Biochemist: The target is the HTH hxlR-type domain-containing protein from Nitrosomonadaceae, or perhaps one domain of it. HxlR-type proteins are generally DNA-binding transcription regulators. The binder is a nanobody. The site is awkward: greasy side chains sit on helices among acids, bases and small serines, so a binder has to bury hydrophobic surface without stranding a charge. The structures and the binding outcomes discussed here are all computed; none was measured.

The target sequence is: MDKQDQIYRSLCPVSCALDILGDKWTLLVLRDIIFMRKRYFREFLVSSEKIASNILSDRLKKLEAADIILRRQDPHNERRIIYAVTEKGLDLIPTILELLRWGAKYEVENSKHDELIRQFDLNPQILIAEIRSSLLIGRI

The starting nanobody is: EVQLVESGGGLVQAGGSLGLSCSASGLIFEEYLFGWYRQAPGKQREFVARIRDNGIIVYADTVKGRFTISRDNAKNTVYLQMNSLKPEDTAVYYCSSSKDFVDMYWGQGTLVTVSS

Predicted complex (target, then binder):
């Protein structure tokens, strides 16, 4: 029995990615970790989209099981758990940026992200590298 | 309220140097990234340089090797040292700040004129 029968609806990589990421909450949690620097469970709950706590808990577990995020004790407060993005998760930075660009082009006018999108339009590789490096350094 | 105030603009001959500074207030300085942008007459505002809260620096290709951005957290001040200036560097220079690339704050700008 191969992995196709156990895990995925098909061998299409887009379909496989959606089996992990393909709901309205999972990529927003990643957006919050990567671009809004949210680290604590309570911070994710105050998102503008108003995610319910049981849904948030489930999506964080799913992302951790997929090795997209990890959880650890806060080094400055042992009672708190912090969430951080893995190398696998960092590879989703361009994916989220492309969703932002597409949404801003076709679906909504919102000036909050205009400079991020402009920087992505001007030199995508420099922006991606900067964001990636800033998150890797902060993990120490 | 967040306020960014640029200073140091002026007239300089091509090949010369000029230092700009940006004083920031109304924010926790150490938590913000700061940048410099410029706008020449009739052109769109363009990115020049930025420095993150953790010290990571990014330059536009057009200024790399000639301009140096730095920050002094004790003085809540960001600097742009501009060397080997060219007439095409003539622009109004704006200080900028954001937390995580969202909701940009802008200064009023300082004019830099590079004569040939």
């Amino acid at each position: 029995m191969d992995k196709q029968d156990q895990i995925y609806r098909s061998l299409c990589p887009v379909s496989c990615a959606l089996d992990i990421l393909g709901d309205k909450w999972t990529l927003l949690v990643l957006r919050d970790i990567i671009f809004m620097r949210k680290r604590y469970f309570r911070e994710f709950l105050v998102s503008s989209e108003k995610i319910a706590s049981n849904i948030l808990s489930d999506r964080l577990k799913k992302l951790e099981a997929a090795d997209i995020i990890l959880r650890r004790q806060d080094p400055h407060n042992e009672r708190r758990i912090i969430y951080a993005v893995t190398e696998k998760g960092l590879d989703l930075i361009p994916t989220i940026l492309e969703l932002l660009r597409w949404g801003a082009k076709y679906e909504v006018e919102n000036s909050k992200h205009d400079e991020l999108i402009r920087q992505f339009d001007l030199n995508p590789q420099i922006l991606i590298a900067e964001i990636r490096s800033s998150l890797l350094i902060g993990r120490i | 309220e967040v306020q960014l105030v640029e200073s140091g603009g002026g007239l300089v001959q091509a090949g010369g140097s000029l230092g700009l500074s940006c004083s920031a207030s109304g924010l926790i300085f150490e938590e913000y990234l700061f940048g410099w942008y410029r706008q020449a007459p009739g052109k769109q505002r363009e990115f020049v340089a930025r420095i993150r809260d953790n010290g990571i620096i990014v330059y536009a290709d057009t200024v790399k090797g000639r301009f140096t951005i730095s920050r002094d957290n004790a003085k809540n001040t960001v600097y742009l040292q501009m060397n080997s200036l060219k007439p095409e560097d003539t622009a109004v220079y704006y200080c900028s700040s954001s937390k995580d690339f969202v909701d940009m704050y802008w200064g009023q700008g300082t004019l830099v004129t590079v004569s040939s």

Residues are numbered sequentially along each chain, not by an antibody scheme. Take Val58→Ser in CDR2 first. In the parent sequence, Val58 lies against the target's Glu130. After this mutation, does the binder bind the target more or less avidly?

Structural biologist: Far less avidly, by prediction, so the parent sequence stays. The model finds no reliable placement for the mutant, so there are no new contacts to read. Losing hydrophobic surface may contribute.

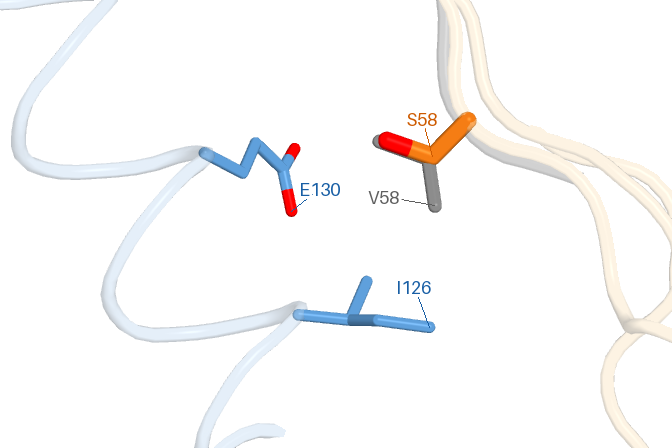
Val58→Ser, laid onto the earlier design's pose, with the old side chain gray, the new one orange, and target residues Ile126 and Glu130 blue. These views use one predicted model apiece and draw its polar contacts as dashes; the text follows the consensus of the predictions, so the two can differ.

Biochemist: Next, Arg50→Tyr, also in CDR2. Arg50 forms a salt bridge with the target's Glu130 and hydrogen-bonds to its Gln119. Tighter, looser, or same binding?

Structural biologist: Much looser, the model predicts, and the parent sequence is unchanged. Again no dependable pose emerges. Tyr is polar but uncharged, so it can't replace the salt bridge to Glu130, which is a likely part of the loss.

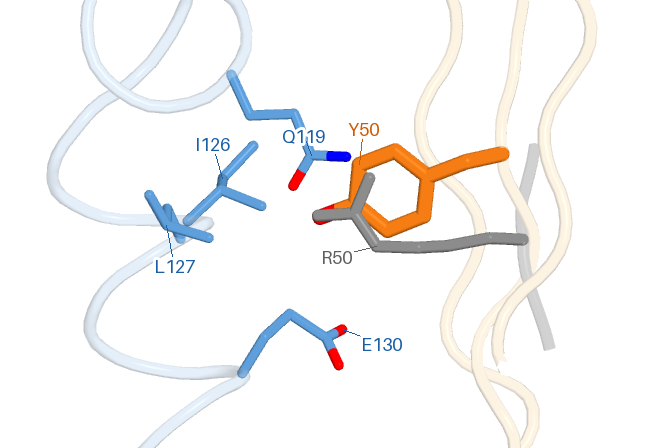
Close-up of Arg50→Tyr with target residues Gln119, Ile126, Leu127 and Glu130.

Biochemist: Now CDR3. Asp100 packs against Phe35 and Met36 of the target. Tag the Asp100→Asn mutant: better, worse, or tie?

Structural biologist: Better, as predicted, and it becomes the parent sequence. Asn100 hydrogen-bonds to the backbone of the target's Ile34 and touches Phe35 and Ile131. Asn keeps the polarity without the negative charge, which probably suits this largely greasy patch. Elsewhere, binder Arg52 is no longer close to the target's like-charged Arg37.

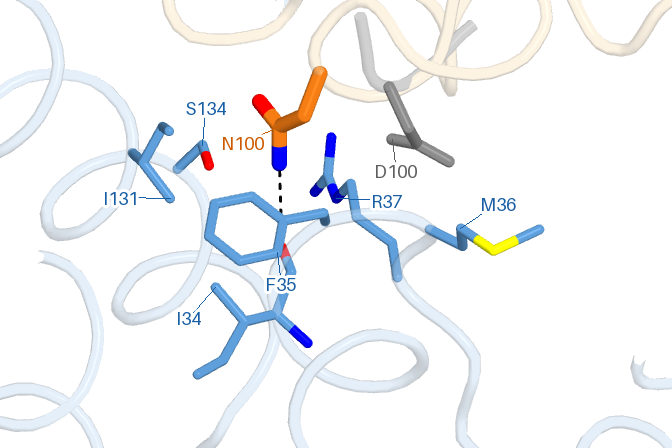
Close-up of Asp100→Asn with target residues Ile34, Phe35, Met36, Arg37, Ile131 and Ser134.

Biochemist: With Asn100 in place, Val58→Ser can be asked again. Val58 now packs on the target's Ile126. What is the predicted consequence for target engagement?

Structural biologist: Probably much weaker engagement, so the Asn100 parent is kept. The pose is unreliable once more. Ser offers Ile126 little hydrophobic surface, which is a plausible reason.

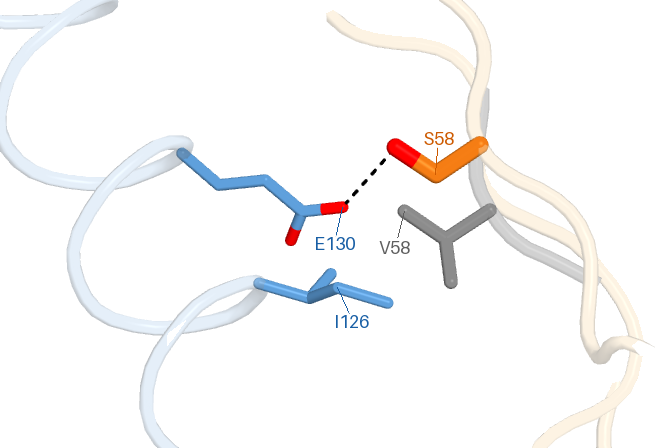
Close-up of Val58→Ser in the Asn100 background, with target residues Ile126 and Glu130.

Biochemist: Consider a double mutant, Arg52→Leu/Phe101→Trp. Arg52 has a salt bridge with Glu130, while Phe101 packs on Glu115, Leu116, Gln119 and Leu127. Should I expect this to leave binding intact, or change it?

Structural biologist: Change it, for the better, according to the prediction; both mutations are carried forward. The binder shifts on the target. Leu52 only grazes Glu130, Ser133 and Ser134, but Trp101 reaches Phe35, Arg37, Leu127, Glu130, Ile131 and Ser134, with hydrogen bonds to Ser134 and between its backbone and that of Phe35. The larger aromatic surface may outweigh the lost salt bridge, though the pair doesn't separate the two effects.

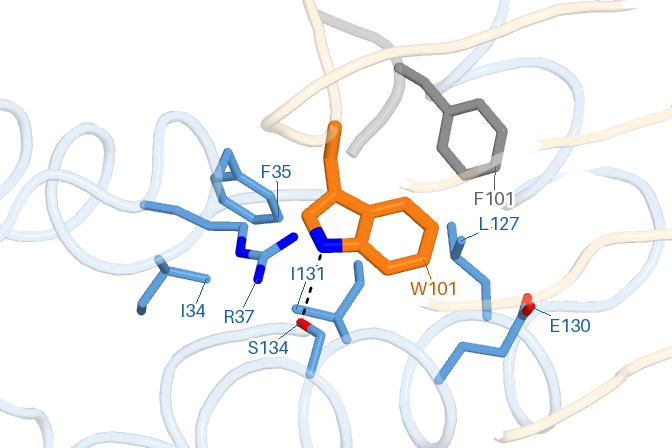
Close-up of Phe101→Trp from the double mutant, with target residues Ile34, Phe35, Arg37, Leu127, Glu130, Ile131 and Ser134.

Biochemist: Asp103, also in CDR3, makes a salt bridge with the target's Lys112. Is Asp103→Glu favourable or unfavourable for binding?

Structural biologist: Unfavourable, in the model's estimate, so the parent sequence holds. Glu103 has the same charge but packs on Met36 instead of pairing with Lys112. The extra length seems to suit this spot poorly.

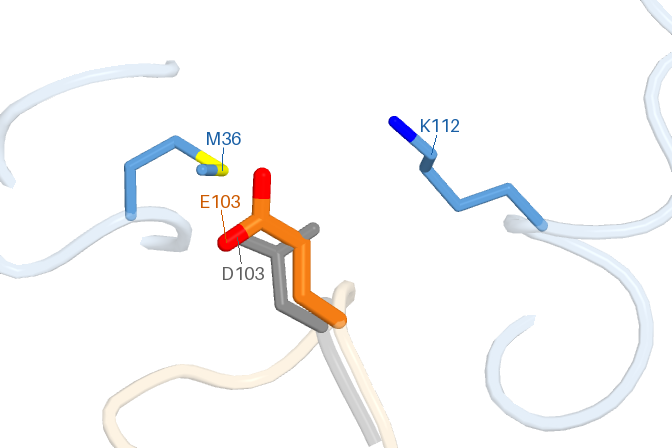
Close-up of Asp103→Glu with target residues Met36 and Lys112.

Biochemist: Another pair: Leu33→Phe/Val58→Ser. Leu33, in CDR1, just grazes Arg37, and Val58 packs on Ile126 and Glu130. Does the binder bind more or less avidly?

Structural biologist: More avidly, it is predicted, and the double mutant becomes the parent sequence. Phe33 packs on Arg37 and Ser134, while Ser58 hydrogen-bonds to Glu130. A larger aromatic at 33 and a polar partner for Glu130 could both help, but neither can be credited alone. Ser58 failed twice in earlier backgrounds, so its effect appears to depend on its surroundings.

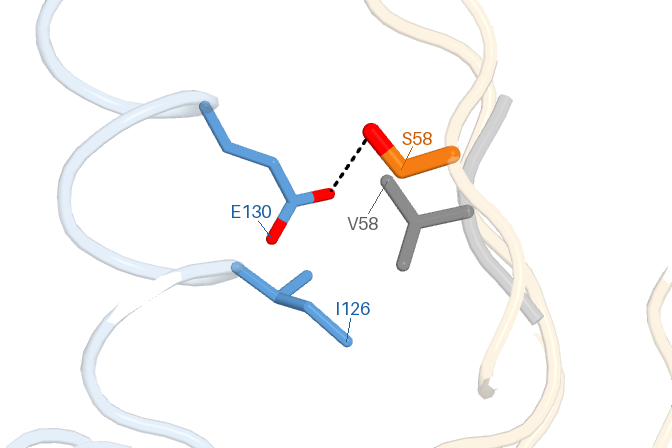
Close-up of Val58→Ser from the double mutant, with target residues Ile126 and Glu130.

Biochemist: Both positions change again in Phe33→Ile/Ser58→Arg. Phe33 contacts Arg37 and Ser134; Ser58 hydrogen-bonds to Glu130. Tighter, looser, or same binding?

Structural biologist: About the same, by prediction, so Phe33 and Ser58 stay. Ile33 keeps only a marginal contact with Arg37, whereas Arg58 gains a salt bridge with Glu130 and packs on Ile126. A gain at 58 may offset a loss at 33, but the pair can't prove it.

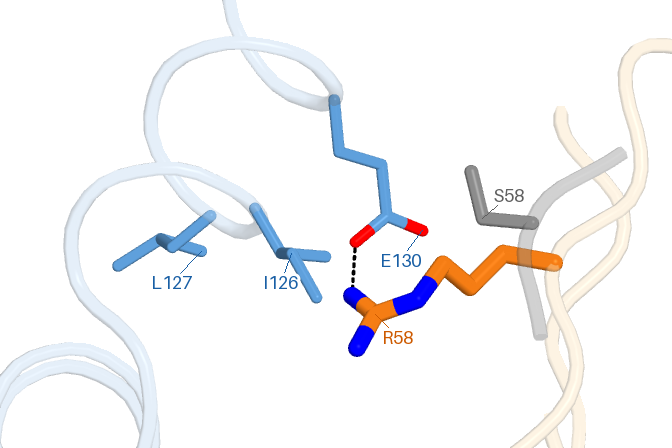
Close-up of Ser58→Arg from the double mutant, with target residues Ile126, Leu127 and Glu130.

Biochemist: Leu52 now packs on Ser133 and Ser134. Tag the Leu52→Asp mutant: better, worse, or tie?

Structural biologist: Worse, and by a wide predicted margin; Leu52 remains in the parent sequence. Asp52 has only a faint contact with Ser134, and hydrogen bonds made by binder residues Arg45, Asn54 and Lys99 disappear. A negative charge near the target's Glu130 is probably unwelcome.

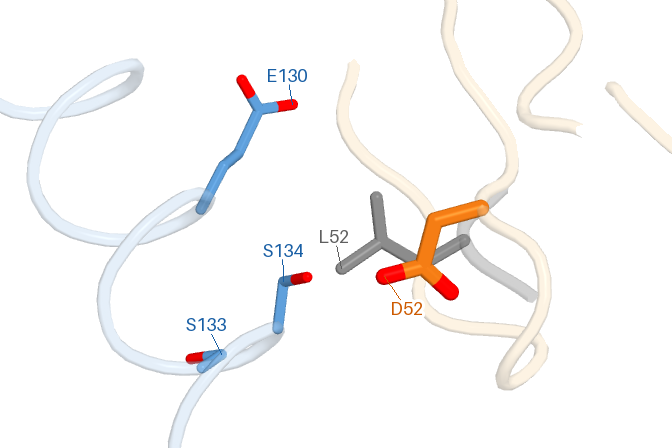
Close-up of Leu52→Asp with target residues Glu130, Ser133 and Ser134.

Biochemist: Now Leu52→Val/Trp101→Lys. Leu52 covers the two serines, and Trp101 spans Phe35 through Ser134. What does the model predict for target engagement?

Structural biologist: Probably much weaker engagement, so the parent sequence stands. No trustworthy pose is found. Lys lacks the aromatic surface of Trp, a likely contributor, though Val52 changes at the same time.

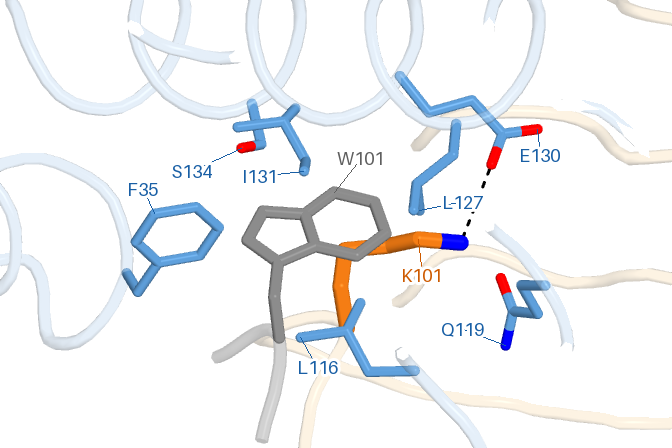
Close-up of Trp101→Lys from the double mutant, with target residues Phe35, Leu116, Gln119, Leu127, Glu130, Ile131 and Ser134.

Biochemist: What about Glu31→Leu/Lys99→Arg? Glu31, in CDR1, has no lasting target contact, and Lys99 hydrogen-bonds to Arg37 through its own backbone. Would binding stay intact, or change?

Structural biologist: It should stay about the same, by prediction, and the parent sequence is retained. Leu31 still finds no steady partner, and Arg99 keeps the backbone hydrogen bond. That bond doesn't rely on the side chain, and the charge is preserved, so a neutral result is reasonable.

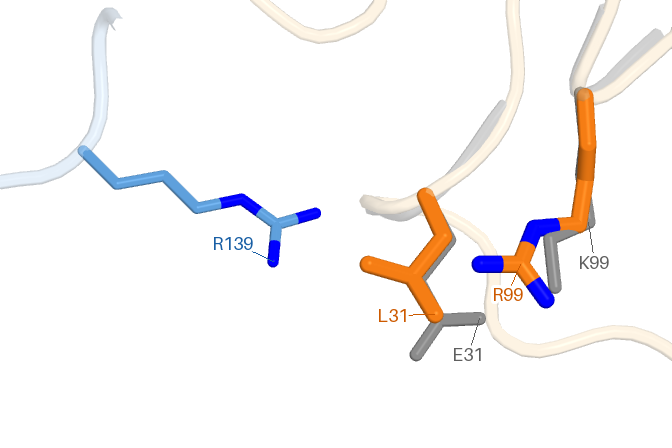
Close-up of Lys99→Arg and Glu31→Leu with target residue Arg139.

Biochemist: In CDR2, Ile56 packs on Ser133. Is Ile56→Tyr favourable or unfavourable?

Structural biologist: Favourable, the prediction says, and Tyr56 joins the parent sequence. It packs on both Glu130 and Ser133. Nearby, Asn54 gains a hydrogen bond to Ser133 and Met104 packs on Glu115, while Val102 loses Phe35. A broad side chain that also carries a polar group probably suits this mixed surface.

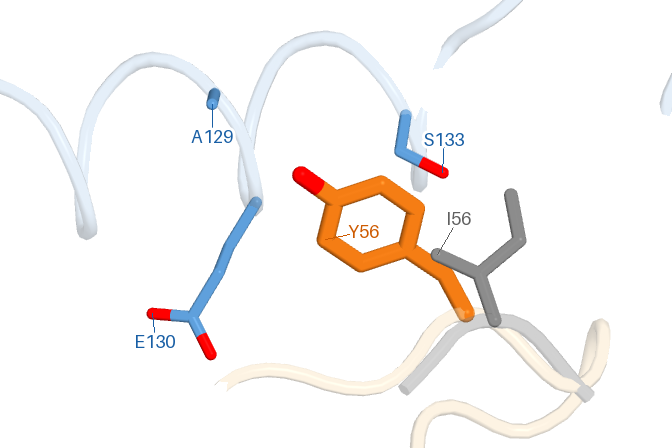
Close-up of Ile56→Tyr with target residues Ala129, Glu130 and Ser133.

Biochemist: Then Asp53→Thr/Tyr56→Ser. Asp53 has a salt bridge with Arg37, and Tyr56 covers Glu130 and Ser133. Does the mutant bind more or less avidly?

Structural biologist: Far less avidly, by prediction, so Asp53 and Tyr56 are kept. Thr53 has no steady contact and Ser56 only brushes Ser133. Losing a charge pair and an aromatic surface together fits the drop, but their shares are unknown.

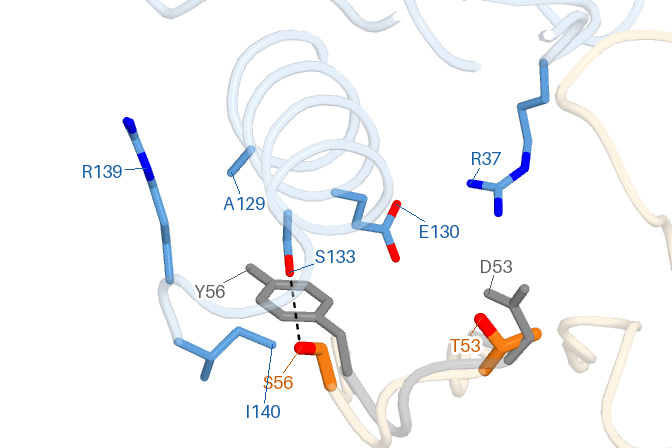
Close-up of Tyr56→Ser and Asp53→Thr with target residues Arg37, Ala129, Glu130, Ser133, Arg139 and Ile140.

Biochemist: Tyr59 makes only a slight contact with Ile126. For Tyr59→Trp, is binding tighter, looser, or the same?

Structural biologist: Roughly the same, as modelled, and the parent sequence doesn't change. Trp59 has the same slight contact. With so little touching the target here, extra aromatic size probably has little to act on.

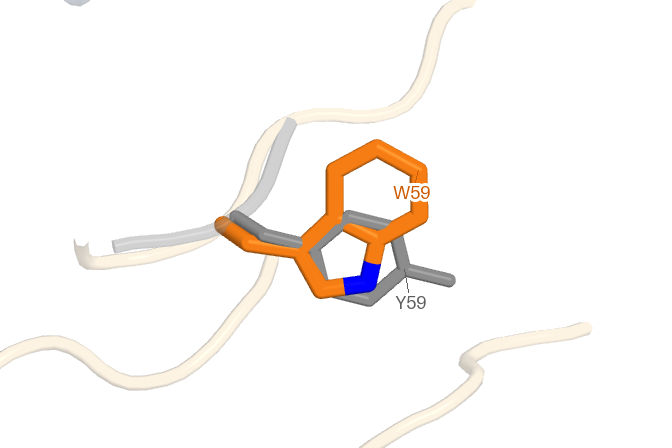
Close-up of Tyr59→Trp, with no target residue close enough to be drawn.

Biochemist: And Tyr59→Phe, at the same marginal contact: better, worse, or tie?

Structural biologist: A tie, by prediction, leaving Tyr59 in place. Phe59 also just reaches Ile126. Removing the hydroxyl seems to matter little at this edge.

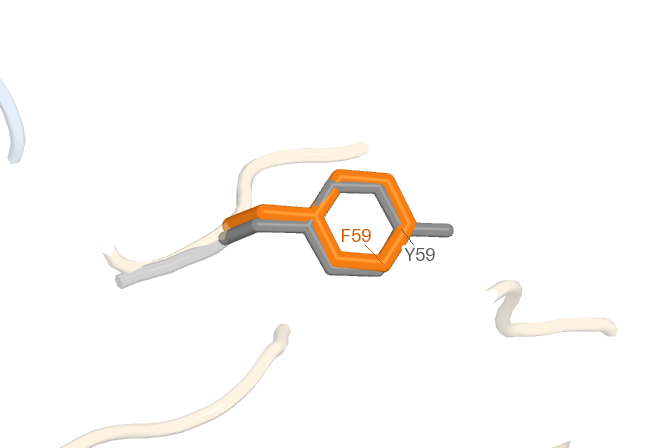
Close-up of Tyr59→Phe, with no target residue close enough to be drawn.

Biochemist: Back to Asp103, which now has only light contact with Met36 and Lys112. What is the predicted consequence of Asp103→Asn?

Structural biologist: Probably no real change in engagement, so Asp103 stays. Asn103 keeps the same light contacts. It is similar in size to Asp but uncharged, so the charge itself appears to count for little in this pose.

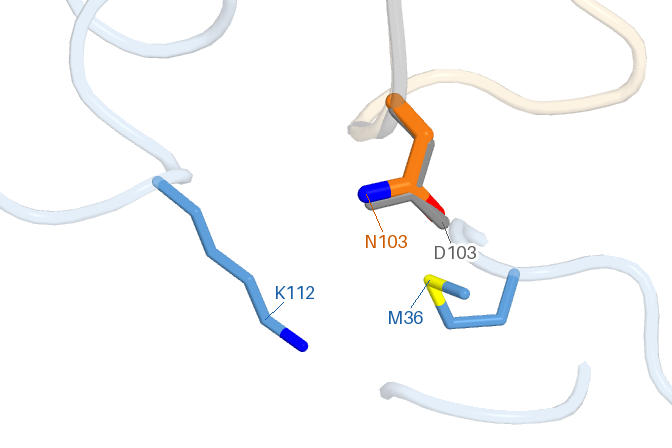
Close-up of Asp103→Asn with target residues Met36 and Lys112.

Biochemist: Finally for Trp101, take Leu52→Val/Trp101→Glu. Leu52 packs on Ser134, and Trp101 still has its wide set of contacts. Intact, or changed?

Structural biologist: Changed, much for the worse, by prediction; the parent sequence survives. The pose can't be trusted. Glu, like Lys, lacks the aromatic surface, which probably hurts, with Val52 again a possible contributor.

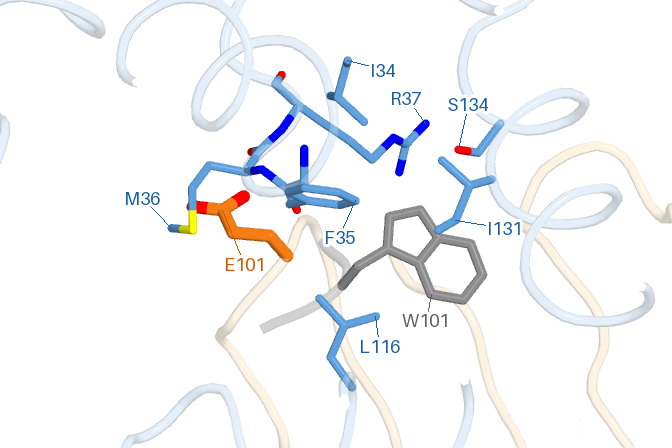
Trp101→Glu from the double mutant, laid onto the earlier design's pose, with target residues Ile34, Phe35, Met36, Arg37, Leu116, Ile131 and Ser134.

Biochemist: Which design is best overall?

Structural biologist: The parent sequence that gained Tyr56. It carries Leu33→Phe, Arg52→Leu, Ile56→Tyr, Val58→Ser, Asp100→Asn and Phe101→Trp, and is predicted to bind far better than the start.

The best design is: EVQLVESGGGLVQAGGSLGLSCSASGLIFEEYFFGWYRQAPGKQREFVARILDNGYISYADTVKGRFTISRDNAKNTVYLQMNSLKPEDTAVYYCSSSKNWVDMYWGQGTLVTVSS

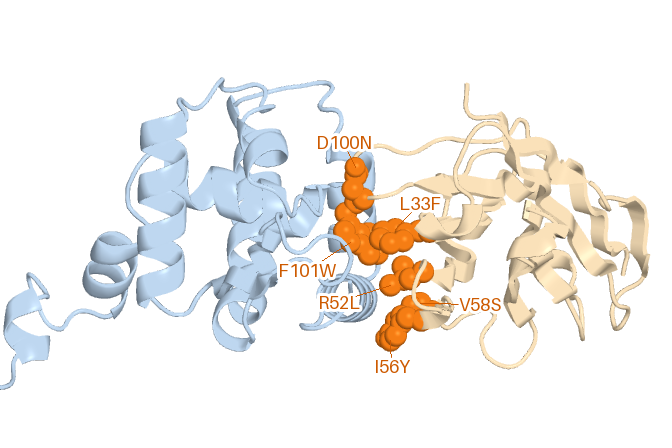
The whole final complex, with the target pale blue, the binder pale orange, and side chains that differ from the start as orange spheres.

Biochemist: So what does this target want from a binder?

Structural biologist: The predictions favor a large aromatic at 101, set among Phe35, Leu127 and Ile131; Lys and Glu both fail there, though each arrived with Val52. They favor a positive charge at 50 facing Glu130, and an uncharged polar Asn at 100. At 52, Leu works and Asp does not; Val is untested alone. Tyr suits 56 better than Ile, and Asp53 is worth keeping for Arg37, although its loss was tested only alongside Ser56.

Position 58 depends on context: Ser fails in two early backgrounds but is accepted alongside Phe33, after Leu52 and Trp101 are in place. Phe33 itself is promising but never isolated. At 103, keep the side chain short, since Asn matches Asp but Glu does worse. Position 59 tolerates any of the three aromatics tried. Above all, avoid placing an acid near Glu130 or giving up the broad aromatic contact at 101.